Designing a nanobody against a Rhodococcus stress-response A/B barrel protein

How does a binder grip a surface made largely of loops, with many hydrophobic side chains and almost no charge? This site on a stress-response A/B barrel domain-containing protein from Rhodococcus poses that problem. Nothing here is measured: all structures and effects on binding are a model's predictions.

The target sequence is: MSDHPTITLPPSAVVHSVTISWKDGVGPDHGVRVAAALNSYAVTVPGLLFYHAGPDLGLRENTADFGIVALFDNRDNYVTYARDAQHQAIIAELVAPNARERISAQAAFSGSLPLSPSTPVNT

The starting nanobody is: QLQLVESGGGLVQAGGSMRLSCAASGSSFYFFMGWHRQAPGKQRELVAAILGDDTSYDDSVKGRFTISRDNTKNTVYLQMNSLKVEDTAVYYCARIFFTPNGYSYWGQGTQVTVSS

Predicted starting complex, target first:
């Protein structure tokens, strides 16, 4: 049992996951650049509760080159994210020209999240 | 870019009440917000959080503090009643967004001092 307060997600919460495999000749730094752009953009997204994008760790054979996991509080905020012009611009500039394949799924999620303190972001 | 500005802090006697405000600026509305506090020499701790209509509180403030939101003003409030000297702290507003290092955005803080 957690010692921290929790918050219960709305029943329409969505897990969005994406895998990407790069075209031949795409260098090893490209995934790092894509992750930086997407993770930075994610901070501004309404309704987004968790986001991480990054290169595959190489832990198994026959895996994609890059992964994204996101948790939205509801389906409407996912749809707004999917249609957002800044999001689409990042995809068009960094992902689409270099991707051999991109596959995603949006699955329902329900439950509670533990809340915990964090280090402040300095500005 | 998101900016969070806290206001409403100050000096208050024990047993008194105070209301903190957190105005969020930027182009986006955020449903998942919280209040934290940091007393001198202590780590920052969660006080209250709100996601949509759901709220959550630290045990030390339950029944005394209420978090609420005004969507028309993009503002989150913390109503603090029955204040105690141990509530003295800098209070921070945060947009709750889970990252490997915790939440992503914090305000600058507002001082609350409760005198006996």

Numbering runs sequentially along each chain, not by an antibody scheme. Substitutions are always in the binder, and each design is compared with its parent, the best design so far.

Y30 in CDR1 hydrogen-bonds to the target's T44 backbone and touches its P46, while L51 in CDR2 lies against target I7, L9 and P10. Would Y30M/L51A be preferred over the parent? No, the parent is predicted to bind better. The variant has no reliable bound structure. Alanine may leave the hydrophobic patch uncovered, but the two effects cannot be separated.

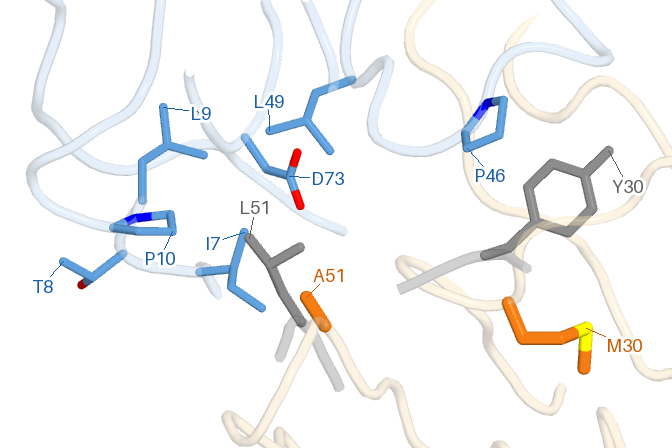
Y30M/L51A near target I7, L9, P10 and P46, with old side chains gray, new ones orange and target residues blue. Each close-up shows one of several predicted models, with close polar atoms joined by dashes; the description keeps to bonds found in a majority of the models.

D54 in CDR2 rests on target I7. Does D54S push affinity up or down? Up, by prediction, and this becomes the parent. Serine touches target I7 and T8 and hydrogen-bonds to the T8 backbone, while binder R44 gains a backbone bond with target T119. A small, neutral hydroxyl probably suits this strand better than a carboxylate.

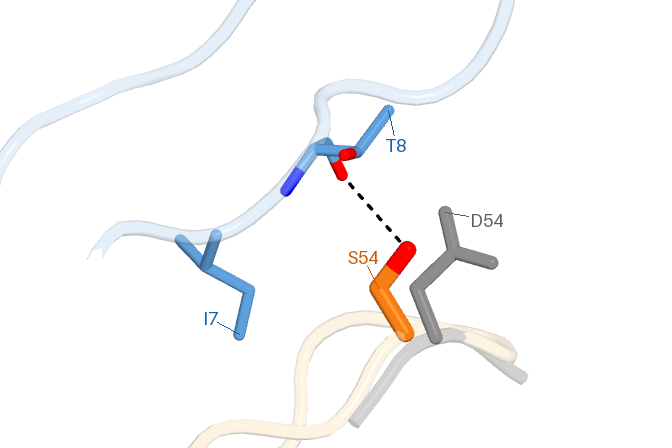
D54S beside target I7 and T8.

T99 in CDR3 only grazes target Y51. How would a version differing only by T99F compare? Its predicted affinity is higher, and the substitution is kept. The ring meets target F50, suggesting useful aromatic packing. Binder F98 trades target F50 for I7 and L9, and binder F97 leaves target A42.

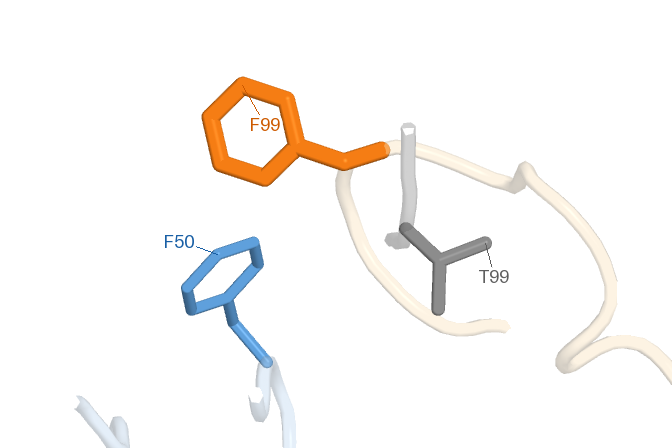
T99F beside target F50, with the old binder laid onto the new pose.

Y103 in CDR3 has no consistent contact in this parent. Is the effect of Y103L positive, negative or null? About null, as computed, so the parent stays. Leucine reaches target V43, but binder Q43 loses its hydrogen bond to target S118, perhaps cancelling the gain.

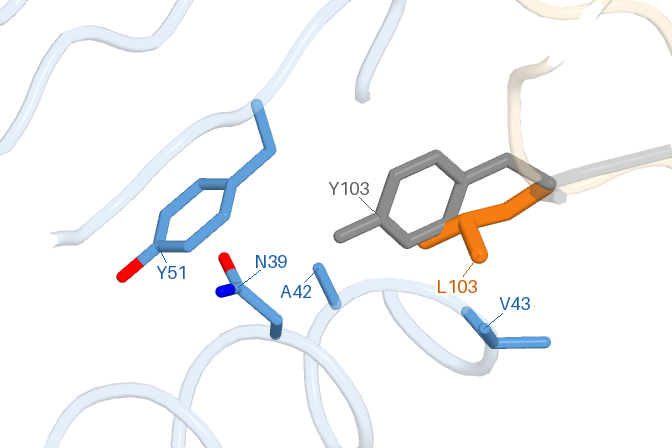
Y103L near target N39, A42, V43 and Y51.

S54 touches target T8 and bonds to its backbone, while Y105 in CDR3 brushes target V43. What does S54Q/Y105S do to binding? Predicted binding is greatly reduced, and no dependable complex emerges. Glutamine may be too long to keep serine's bond, though losing the tyrosine could matter as much.

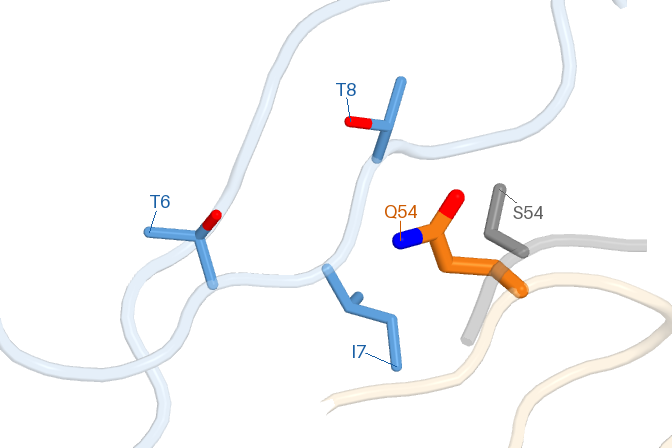
S54Q beside target T6, I7 and T8.

S56 in CDR2 hydrogen-bonds to the target's T6 backbone and sits against its I7. What is the expected effect of S56A? Essentially none is expected, and serine stays. Alanine only skims target P5, T6, I7 and L115, so the hydroxyl's bond seems dispensable.

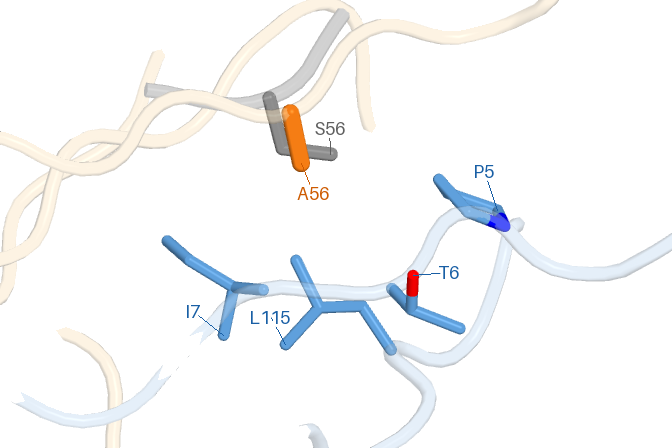
S56A among target P5, T6, I7 and L115.

S28 in CDR1 makes glancing contact with target P46. Would S28I engage the target better? No, the parent is predicted to bind far better. Isoleucine finds no lasting partner, while binder Y30 and H36 gain hydrogen bonds to target G47 and T119, respectively. These contacts do not explain the loss.

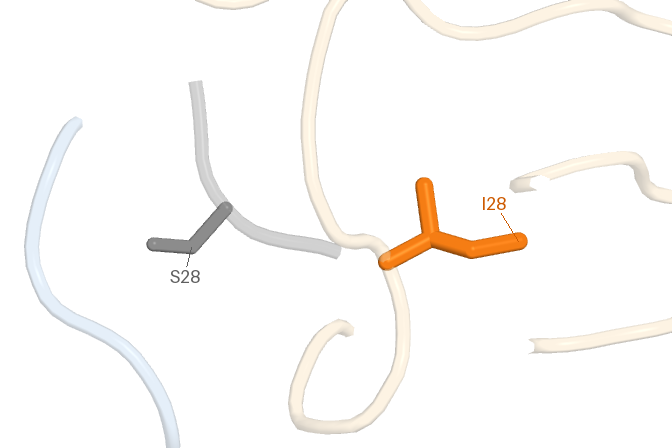
S28I, with the old binder laid onto the new pose and no target residue close enough to draw.

F31 in CDR1 leans on target D73. Does F31L move affinity up or down? Neither, the model suggests, and the parent stands. Leucine makes the same contact, which apparently needs no aromatic ring.

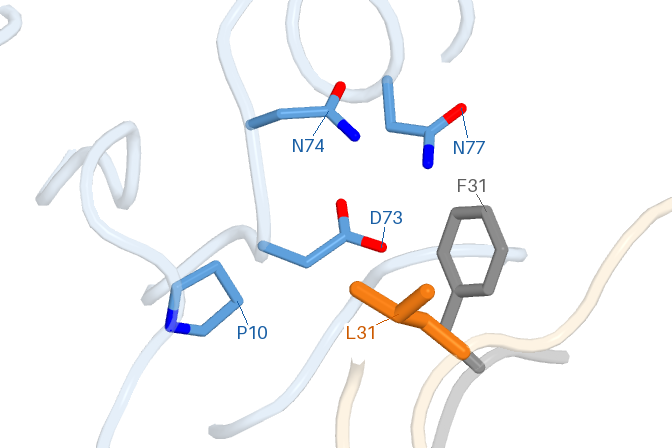
F31L near target P10, D73, N74 and N77.

Y30 still bonds to the target's T44 backbone and touches its P46, while P100 in CDR3 has no regular partner. How would Y30S/P100Q compare? Its modelled affinity is higher, and both substitutions carry forward. S30 gives up the tyrosine's contacts, whereas Q100 lies against target F50 and hydrogen-bonds to the target's Y51 backbone. Those gains plausibly help, but neither substitution is tested alone.

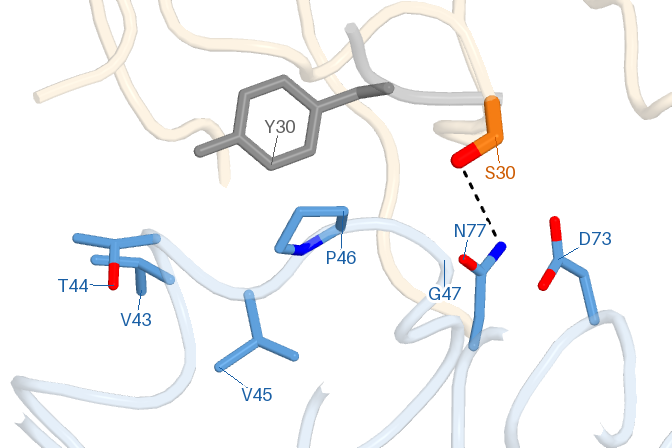
Y30S near target T44, P46, G47 and D73.

F98 in CDR3 nestles among target I7, L9, L49, L71 and L113, pairing its backbone with that of L49. Is the effect of F98L positive, negative or null? Strongly negative, by prediction. Leucine keeps the backbone bond but reaches only target L49 and L113. Binder S56 and W106 also lose target I7 and V121, respectively. The smaller side chain probably underfills the pocket.

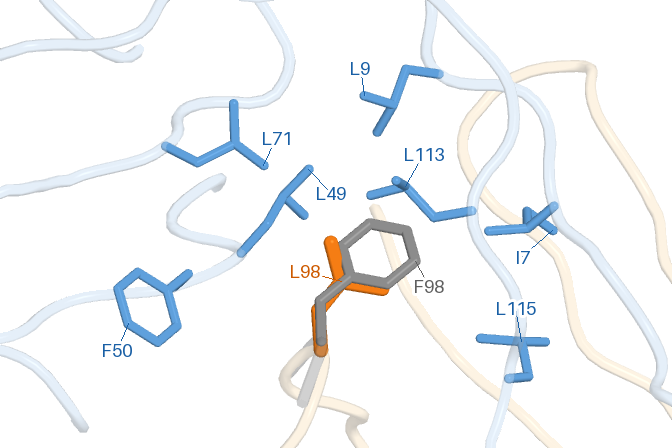
F98L among target I7, L9, L49, L71 and L113.

R95 in CDR3 hydrogen-bonds to the backbone of target V43, V45 and L48. What is the consequence of R95A? Computed binding is sharply reduced, and the binder cannot be placed reliably. Arginine's guanidinium group likely anchors this loop through its carbonyls, which a methyl group cannot do.

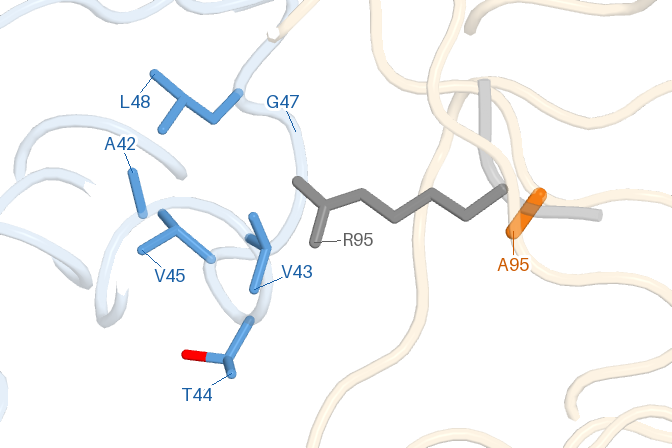
R95A near target V43, V45, G47 and L48.

F98 occupies the hydrophobic pocket around target L49. What should we expect of F98Y? It is expected to diminish binding. Tyrosine keeps the backbone pairing, touches target F50 and L113 and bonds to the target's P114 backbone, but loses target I7, L9 and L71. Binder F32 and F97 gain contacts, while F99, Q100 and W106 lose some. The hydroxyl seems to draw the ring aside, so both size and polarity appear to matter.

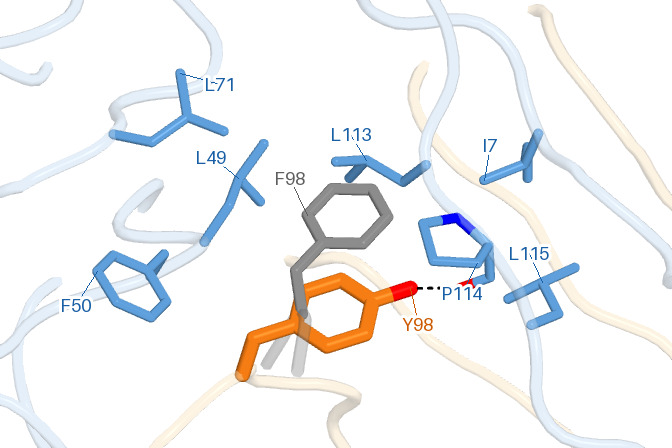
F98Y among target L49, F50, L113 and P114.

R95 holds the target backbone at V43, V45 and L48. Would R95P be preferred over the parent? No, predicted binding is far weaker, with no trustworthy arrangement of the complex. Like alanine, proline cannot supply arginine's hydrogen bonds, and it may also distort the base of CDR3.

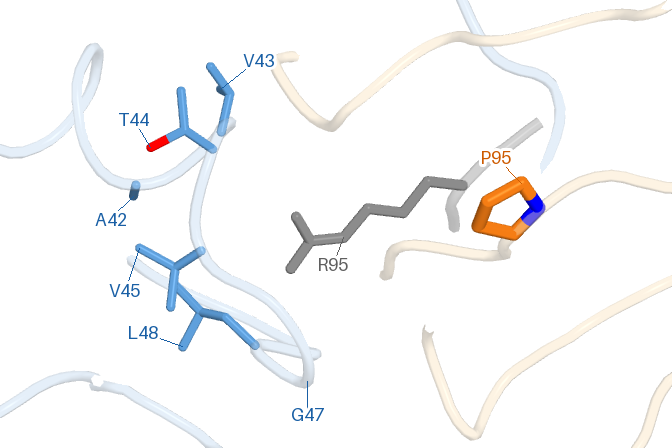
R95P near target V43, V45, G47 and L48.

S54 and S56 both touch target I7 and bond to the target backbone at T8 and T6, respectively. Does S54G/S56R raise or lower affinity? It lowers predicted affinity greatly, leaving no convincing pose. Glycine removes a hydroxyl and arginine may crowd the strand, but either could be responsible.

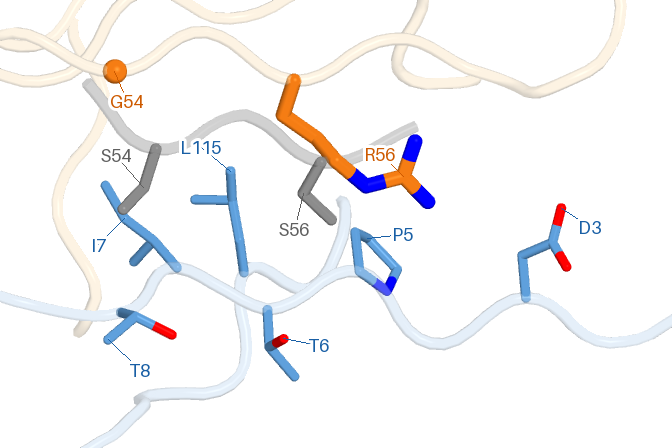
S54G/S56R along target P5, T6, I7 and T8.

F29 in CDR1 makes no persistent contact with the target. How would a version with F29S compare? Its predicted affinity is higher, and it becomes the parent. Serine also stays off the target, but neighbouring S30 now touches target P46 and pairs backbones with target G47, while binder W106 loses target V121. Removing the ring may let CDR1 settle closer.

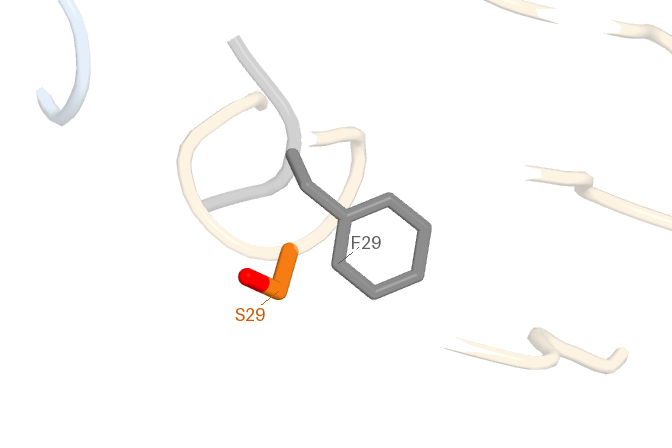
F29S, with no target residue close enough to draw.

F97 in CDR3 presses against target V43, L48 and L49. Is the effect of F97Y positive, negative or null? Strongly negative in the model. Tyrosine keeps those contacts and adds hydrogen bonds to the target backbone at A42 and V43, yet binder Q100 loses its hold on target F50 and Y51. Accommodating the hydroxyl may shift CDR3 at a cost the new bonds cannot repay.

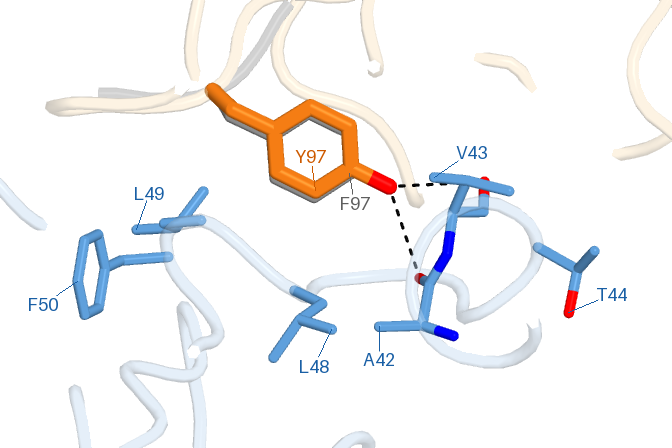
F97Y among target A42, V43, L48, L49 and F50.

The best design carries F29S/Y30S/D54S/T99F/P100Q and is predicted to bind far better than the start, with a confidently modelled interface.

Its sequence is: QLQLVESGGGLVQAGGSMRLSCAASGSSSSFFMGWHRQAPGKQRELVAAILGDSTSYDDSVKGRFTISRDNTKNTVYLQMNSLKVEDTAVYYCARIFFFQNGYSYWGQGTQVTVSS

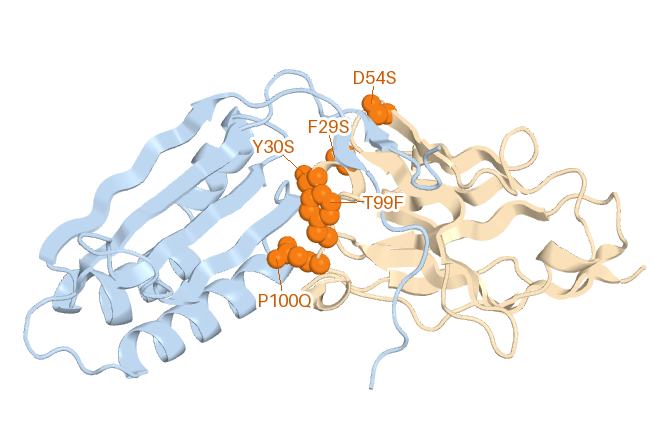
The final complex, with the target pale blue, the binder pale orange and side chains that differ from the start as orange spheres.

The predictions favor a binder anchored by CDR3, with arginine at 95 to bond to the target backbone and phenylalanines at 97 and 98 to fit the hydrophobic surface around target L49. They also favor an aromatic ring at 99 against target F50, and glutamine at 100, at least alongside serine at 30. Small polar side chains suit binder positions 54, beside the target's T8 backbone, and 29, where the benefit seems indirect. Binder positions 31, 56 and 103 tolerate the single substitutions tried.

The predictions argue against replacing R95, shrinking F98, adding a hydroxyl to F97 or F98, or putting isoleucine at 28. They also disfavor Y30M/L51A, S54Q/Y105S and S54G/S56R as pairs. Extra hydrogen bonds alone do not ensure better predicted binding here, so judge each substitution by what its neighbours gain and lose as well.